Side-chain replacements in a nanobody designed against a RelE/ParE family toxin

Our target is a toxin of the RelE/ParE family, from a type II toxin-antitoxin system. The site we are looking at is made mostly of beta strands, with a few neighboring loop residues.

Here is the target sequence: MSWAWEYAFGAEEAARTAPTAFLTEVERKAAELVRAAEAQYLQGRSHVGGDPKGGDITVPGGMFTYRIVVRAERVYVVQITHLGF

And here is the starting nanobody: QLQLVESGGGLVQPGGSLRLSCEASGFAVSRNPMYWYRQAPGKQRELVAFIIISGDTQYADSVKGRFTISRDNAKNTVYLQMNSLRPEDTAIYYCVTRDPDGFEVTTYWGKGTPVTVSS

Backbone model:
């Protein structure tokens, strides 16, 4: 399994209704986070109990929240917040 | 236990100013995203402004240039400075945060502080 990102934990529904331009910015940044996580945690699945990592990040039109789960090799986008609604 | 207490609302004439305060307890405003929402009578809640952990801010188009969100970490307080107020800014204003560490986002709302802009 290779590193990837996905919407999760309710963010999938929010993404269905968000403007395409905002989603493009969210998804571009999420892909950057995947590449950064892959470079940093290439062999991190060898240890049990890796802490969740993540944060908030702004993009044009709003922000999103993400979590990094090293043992799953995933960056989850768990919330999006768009100011243009 | 997590608490958000808004204050500073009131009656003001168009063109006036108010500063809303949101005092937080049970968490640090420096380590949580903070939001101001408002709800006008008969309307849905709308996001007005936010400040994230890095200090980055954004504003709804309807308030850009008139409202400023800020925080004072020593007082564990978030502010909304509202200038050039208009009747359409009349609403109950809510301070909001969410759990920054969980996968499931739990949202915490204050009780609200009413703002009325009327001549």
């Amino acid at each position: 399994m290779s590193w990837a990102w996905e919407y999760a934990f309710g963010a999938e529904e929010a993404a269905r209704t968000a403007p395409t331009a905002f989603l493009t910015e969210v998804e571009r940044k999420a892909a950057e986070l995947v590449r950064a996580a892959e470079a940093q945690y290439l062999q991190g699945r060898s240890h049990v109990g890796g802490d969740p990592k993540g944060g908030d990040i702004t993009v044009p039109g709003g922000m999103f929240t993400y979590r990094i789960v090293v043992r799953a090799e995933r960056v989850y986008v768990v919330q999006i917040t768009h100011l243009g609604f | 236990q997590l608490q958000l207490v808004e204050s500073g609302g009131g009656l003001v004439q168009p063109g006036g100013s108010l500063r809303l305060s949101c005092e937080a307890s049970g968490f640090a405003v420096s380590r949580n995203p903070m939001y101001w929402y408002r709800q006008a009578p008969g309307k849905q809640r709308e996001l007005v402004a936010f400040i994230i952990i890095s200090g980055d801010t954004q504003y709804a188009d309807s308030v850009k240039g008139r409202f400023t969100i800020s925080r004072d970490n020593a007082k564990n307080t978030v502010y909304l400075q509202m200038n050039s107020l208009r009747p359409e800014d009349t609403a109950i204003y809510y301070c909001v945060t969410r759990d920054p560490d969980g996968f499931e986002v739990t949202t915490y709302w204050g009780k609200g502080t009413p703002v009325t802009v009327s001549s």

Numbering runs sequentially along each chain, with no antibody scheme. All the structures and effects that follow are computed, by assessing the interface of predicted complexes, and none is measured.

On one side of the site, the target presents Asp56, Ile57, Thr58, Gly62, Met63 and Leu83, mostly to the nanobody's CDR1 and CDR2. On the other, Arg67, Val69, Tyr76, Val78 and Gln79 lie toward CDR3. We compare each mutant with the working design, the best so far, which at first is the starting nanobody.

We begin with Y35P/F50Y/I52L, which scores below the working design. Binder Tyr35, Phe50 and Ile52 all rest against target Met63, and with all of them replaced the nanobody cannot be placed reliably. Proline may disturb the strand that carries position 35, but we cannot separate the effects.

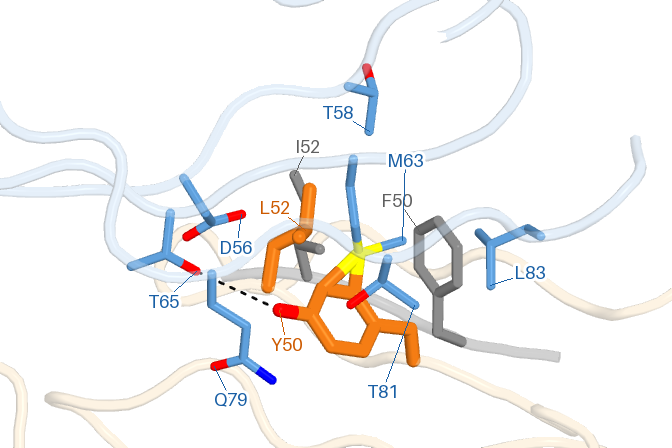
F50Y and I52L are shown with old side chains in gray, new ones in orange and target residues, including Thr58, Met63 and Leu83, in blue. These views use one predicted model apiece and draw its polar contacts as dashes; the text goes by what most predictions agree on, which may be fewer bonds.

Y59T/D99A/G102A comes out behind in the prediction too. Binder Tyr59 only grazes target Leu83 and Asp99 has no consistent partner, but the backbone of Gly102 hydrogen-bonds to target Arg67. The mutant's binding mode is uncertain. Glycine allows backbone angles that alanine resists, so a change in CDR3 shape is one possibility.

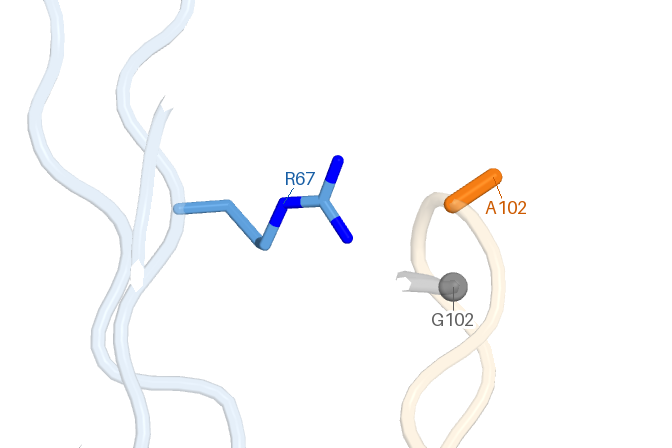
G102A is shown beside target Arg67.

For I52D/I53N/F103Q, predicted affinity is lower. Binder Ile52 lies across target Asp56, Ile57, Thr58 and Met63, Ile53 brushes that same aspartate, and Phe103 meets target Phe9, Arg67 and Val69. No dependable complex emerges, plausibly because polar groups replace hydrophobic packing and a new carboxylate would face the target's Asp56.

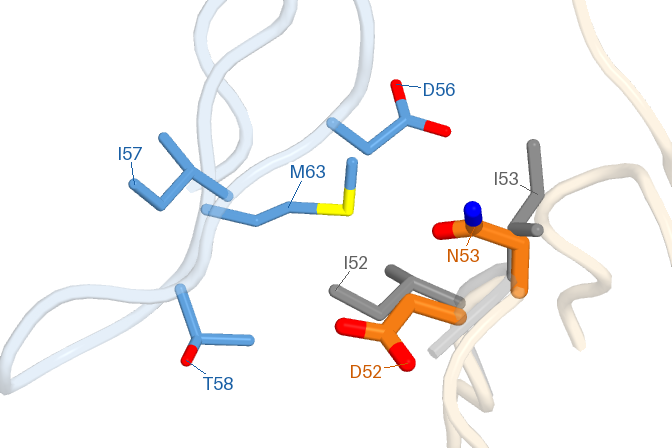
I52D and I53N are laid onto the earlier design's pose, near target Asp56, Ile57, Thr58 and Met63.

Q58M/R98T scores far above the working design. Binder Gln58 hydrogen-bonds to the backbone of target Val59 and Gly62. Methionine gives up those bonds, keeps the packing against Gly62 and Leu83, and adds target Thr58 and Gly61. In CDR3, Arg98 hydrogen-bonds to target Gln79, which threonine hardly reaches. A flexible nonpolar chain may suit the target's glycine loop better than an amide does, though either replacement could contribute. We carry both forward.

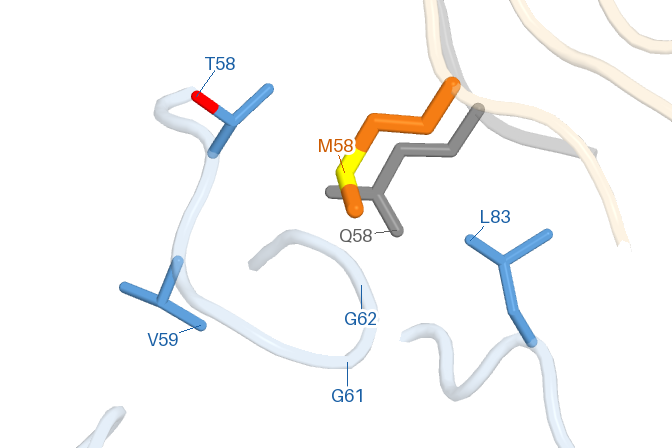
Q58M is shown with target Thr58, Val59, Gly61, Gly62 and Leu83.

I52R/Y59F is predicted to destabilize the complex greatly. Binder Tyr59, at the margin, loses just a hydroxyl, whereas Ile52 exchanges a compact hydrophobic side chain for a long charged one. You might expect arginine to pair with target Asp56, but we get no reliable structure to support that. It may fit poorly against target Thr58 and Met63.

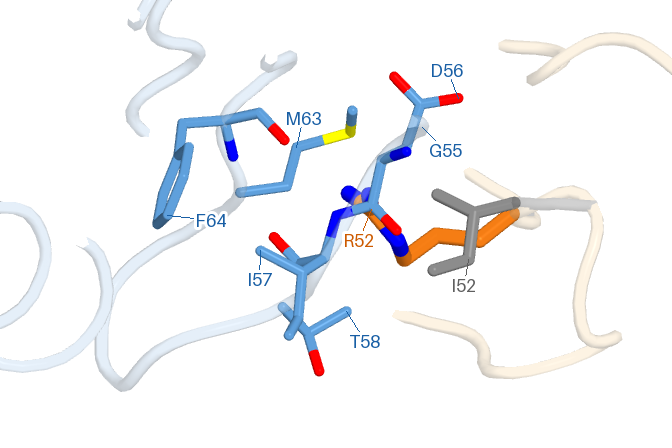
I52R is superimposed on the earlier pose, among target residues including Asp56, Thr58 and Met63.

F103L/T107S is computed to be unfavorable. Leucine at binder position 103 keeps target Phe9 and Arg67 but trades Val69 for Pro52, while serine at 107 loses threonine's faint contact with target Gln79. The smaller side chains may cover this surface less well in the present loop.

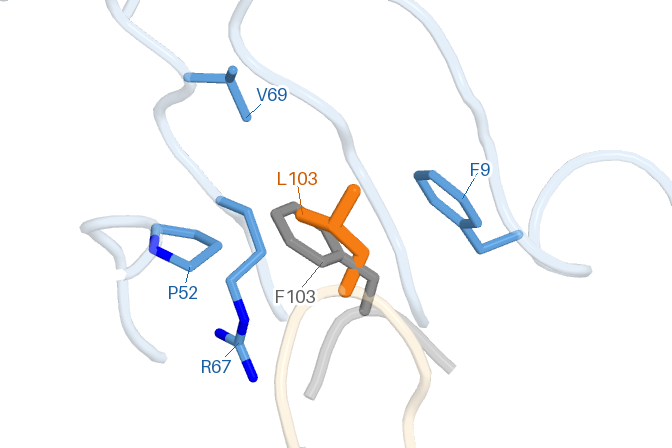
F103L appears with target Phe9, Pro52, Arg67 and Val69.

D101E scores about level with the working design, so we keep aspartate. Either acid only skims target Arg67, and the extra methylene seems to add nothing.

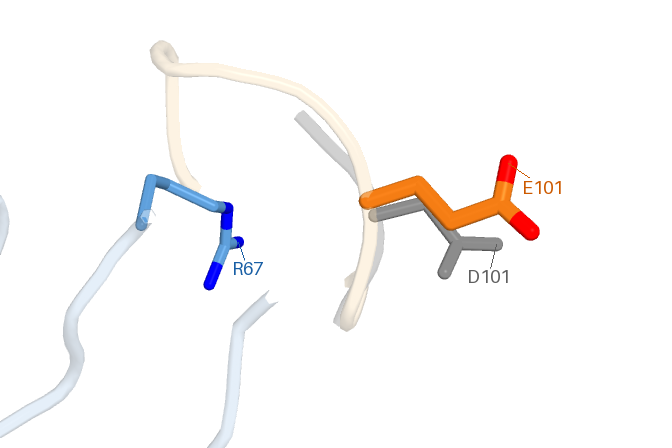
D101E is drawn next to target Arg67.

F50N/F103N/T107E comes out far behind in the prediction. Binder Phe50 sits against target Thr58, Gly62, Met63 and Leu83, and Phe103 covers the Arg67 side, while Thr107 is peripheral. The mutant finds no convincing placement, perhaps because small amides remove nonpolar surface from both sides of the interface at once.

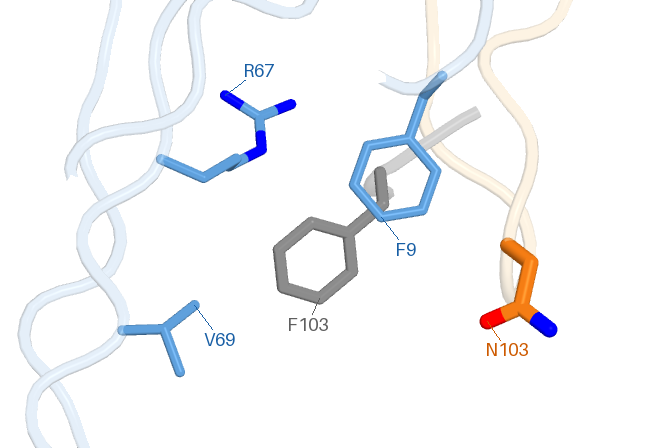
F103N is overlaid on the earlier pose with target Phe9, Arg67 and Val69.

With M58H/F103I, predicted affinity is much lower. Binder Met58 lies along the target's glycine loop and Phe103 against target Phe9, Arg67 and Val69, but their replacements cannot be located with confidence. A rigid polar ring at 58 or a branched chain at 103 could be responsible.

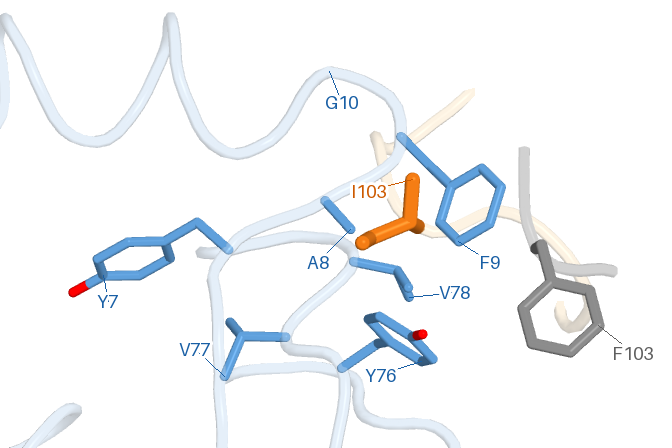
F103I is set on the earlier pose, near target residues including Phe9, Tyr76 and Val78.

D56Y/P100Q/D101K scores far below the working design. The binder's own Asp56 lightly touches target Thr58, the Pro100 backbone hydrogen-bonds to target Arg67, and Asp101 lies near that arginine. The new complex is too uncertain to read. Losing proline might loosen CDR3, and lysine might be repelled by the arginine.

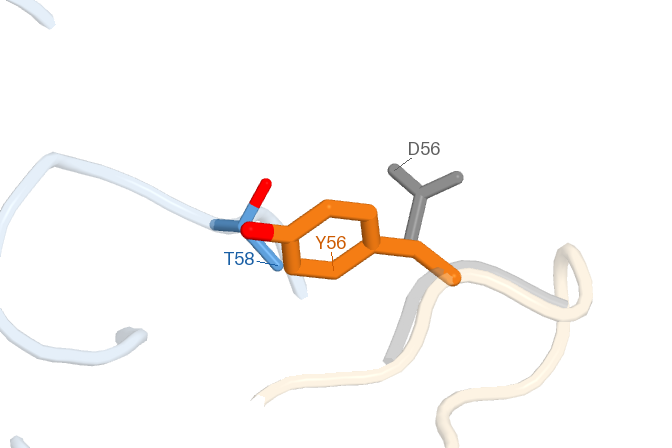
Binder D56Y is laid onto the earlier pose beside target Thr58.

P33H/F50I is computed to be strongly unfavorable. Binder Pro33 leans on target Asp56, and Phe50 spans the patch around target Met63 and Leu83. With no trustworthy model of the mutant, we can only suggest that histidine crowds the first spot or that isoleucine underfills the second.

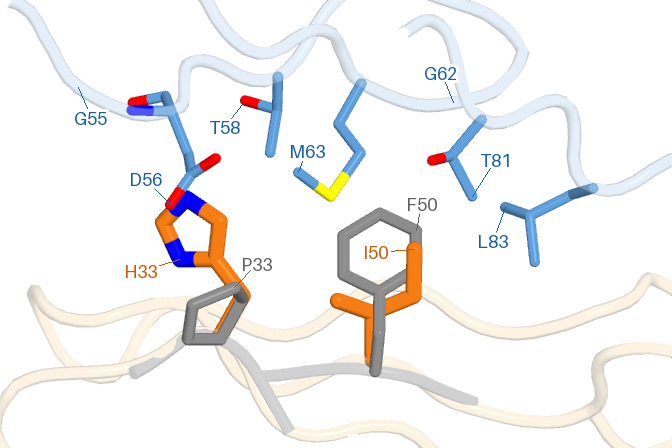
F50I and P33H are overlaid on the earlier pose, with target residues including Asp56, Met63 and Leu83.

I53V comes out ahead in the prediction and becomes the working design. Binder Ile53 makes only glancing contact with target Asp56, and valine, one carbon smaller, has no persistent contact at all. The contacts do not explain this gain.

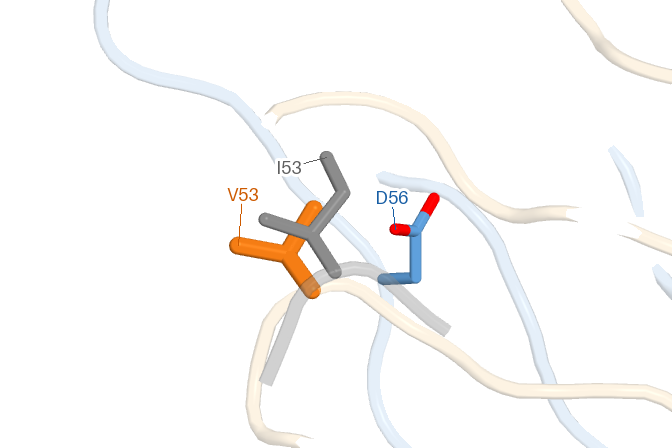
I53V is shown near target Asp56.

M58F/F103I is predicted to destabilize the complex severely. It alters the binder's packing on both the glycine loop and the Arg67 region, and no clear binding mode results. Phenylalanine may be too rigid to follow the loop as methionine does. However, this mutant shares F103I with the earlier histidine mutant, so we cannot single out the rings at 58.

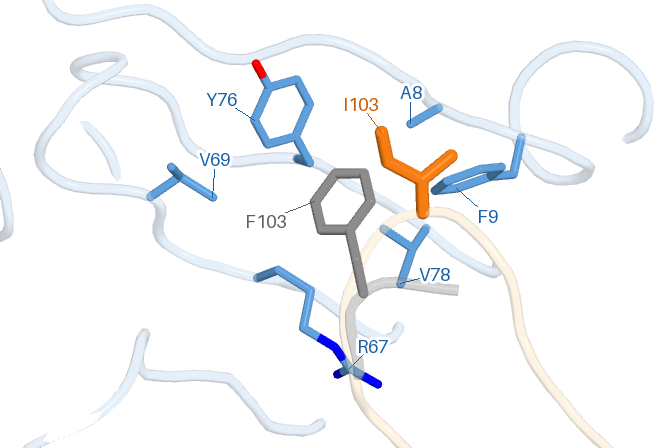
F103I is placed on the earlier pose, with target residues including Phe9, Arg67, Val69 and Tyr76.

For D99L/P100V/F103L, predicted affinity is higher, and all three replacements go forward. Binder Pro100 by now only grazes target Arg67, whereas valine packs against both Arg67 and Val78. Leu103 keeps target Arg67 and moves from Phe9 and Val69 to Tyr76 and Val78. Leu99 has no regular partner, and the Gly102 backbone loses its hydrogen bond to Arg67. Recall that F103L scores lower when paired with T107S. Its value seems to depend on its neighbors, which here may let CDR3 settle on the nonpolar surface around target Val78.

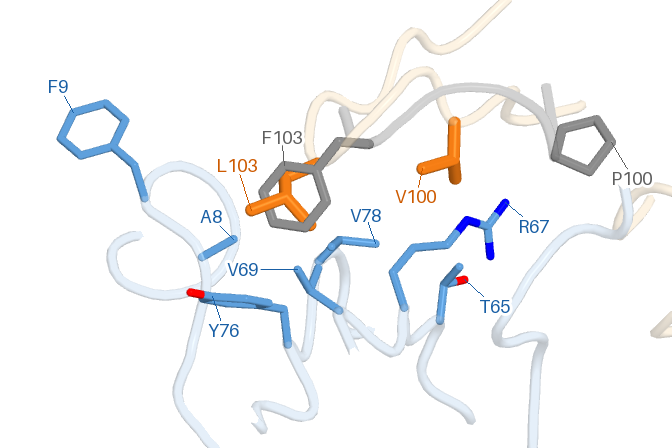
F103L and P100V appear with target residues including Arg67, Val69, Tyr76 and Val78.

F50H scores far below the working design. Phenylalanine's contacts with target Thr58, Gly62, Met63 and Leu83 give way to a complex that cannot be modelled reliably. Histidine is aromatic too, but smaller and more polar, so this lone replacement suggests that a flat ring is not enough for this largely nonpolar patch.

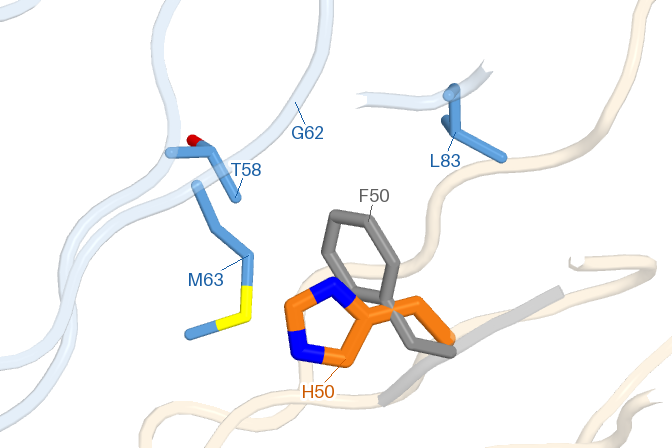
F50H is superimposed on the earlier pose with target Thr58, Gly62, Met63 and Leu83.

D56S/M58Q/L103F is computed to be highly unfavorable. Binder position 56 stays marginal. Gln58 regains its hydrogen bonds to the target backbone but lacks methionine's packing on Thr58 and Gly61. Phe103 contacts target Val69 and Tyr76, and neither it nor binder Val100 now packs against target Val78. The restored bonds apparently fail to make up for the packing lost on both sides.

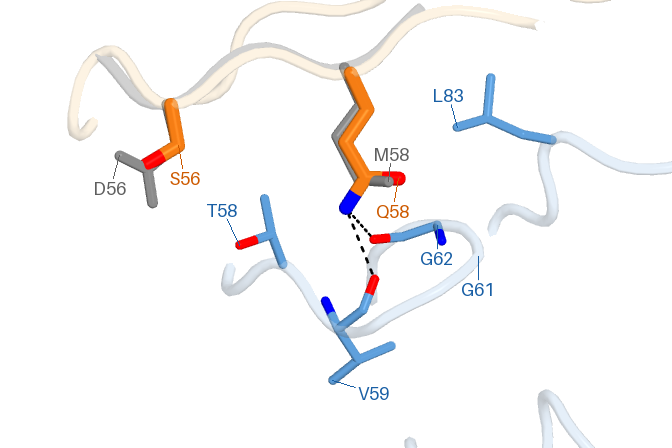
M58Q and D56S are shown with target Thr58, Val59, Gly61, Gly62 and Leu83.

R31N/Y59L leaves predicted affinity essentially unchanged, and we do not keep it. Binder position 31 has no lasting contact in either form, and leucine at 59 brushes target Leu83 just as tyrosine does. Binder Val53 picks up contact with target Asp56, without evident benefit.

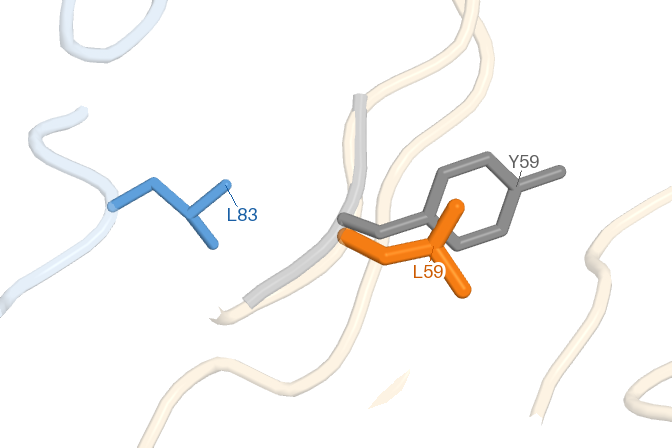
Y59L is drawn beside target Leu83.

Y59K comes out about even in the prediction, so tyrosine stays. Lysine also scarcely meets target Leu83, which suggests that this edge position accepts quite different chemistry. Binder Val53 gains packing and a backbone hydrogen bond with target Asp56, a reminder that added contacts need not improve a design.

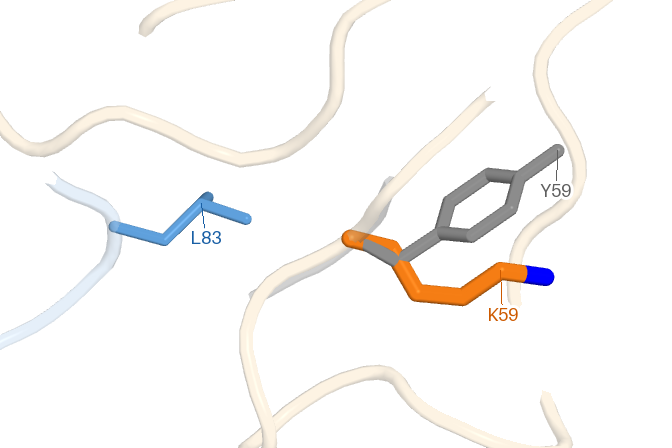
Y59K is shown next to target Leu83.

F50V scores below the working design. Of phenylalanine's partners, valine keeps only target Met63, and binder Tyr35 loses its packing on target Met63 and Thr81. Valine is hydrophobic but probably too short to span the patch, and the missing ring may also help position Tyr35.

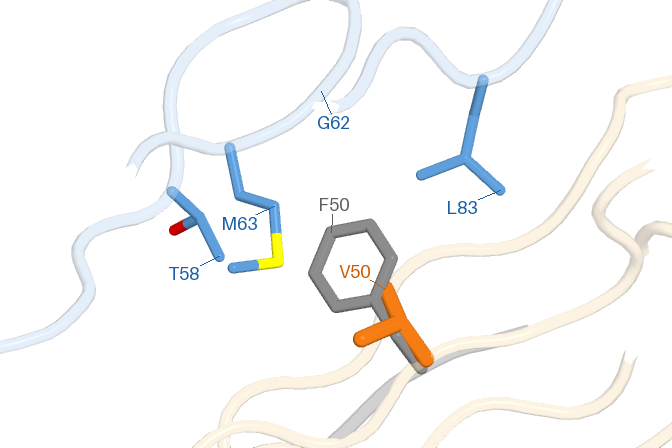
F50V appears with target Thr58, Gly62, Met63 and Leu83.

The best design overall therefore carries I53V/Q58M/R98T/D99L/P100V/F103L. It scores far above the starting nanobody, and its interface is predicted with confidence.

Here is its sequence: QLQLVESGGGLVQPGGSLRLSCEASGFAVSRNPMYWYRQAPGKQRELVAFIIVSGDTMYADSVKGRFTISRDNAKNTVYLQMNSLRPEDTAIYYCVTTLVDGLEVTTYWGKGTPVTVSS

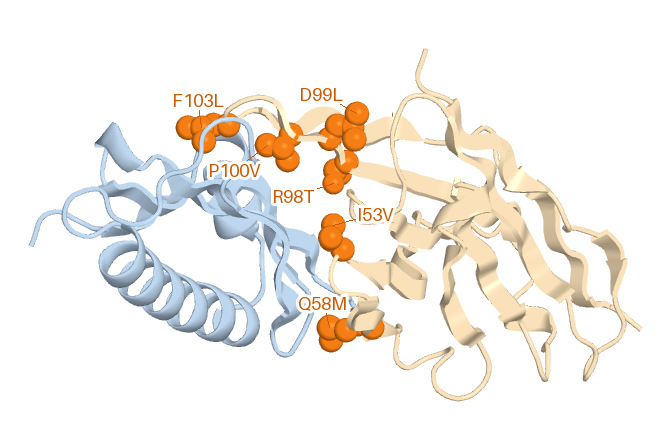
The whole final complex is shown with the target in pale blue, the binder in pale orange and the side chains that differ from the start as orange spheres.

So what does this target want from a binder? The predictions favor well-fitted hydrophobic side chains on both sides of the site. Around target Met63 and Leu83, the clearest preference is for phenylalanine at binder position 50, where histidine and valine each fall behind on their own. Beside it, binder Ile52 covers the target strand from Asp56 to Thr58, and flexible Met58 follows the glycine loop. Binder Pro33, Tyr35 and Leu47 complete that surface.

In CDR3, the predictions favor medium-sized aliphatic residues, with Val100, Leu103 and Val105 gathered around target Val78 and reaching Arg67, Tyr76 and Gln79. The support for binder positions 58, 100 and 103 comes from combined replacements, so it applies in the company of Thr98 and Leu99. Valine is also preferred at 53, for no visible reason, while binder positions 31, 59 and 101 tolerate some variation.

The predictions argue against shrinking Phe50, against combinations that put polar or charged groups at binder positions 50, 52 or 103, and against giving up packing to regain hydrogen bonds. Whether any of these nanobodies really binds remains a question for experiment.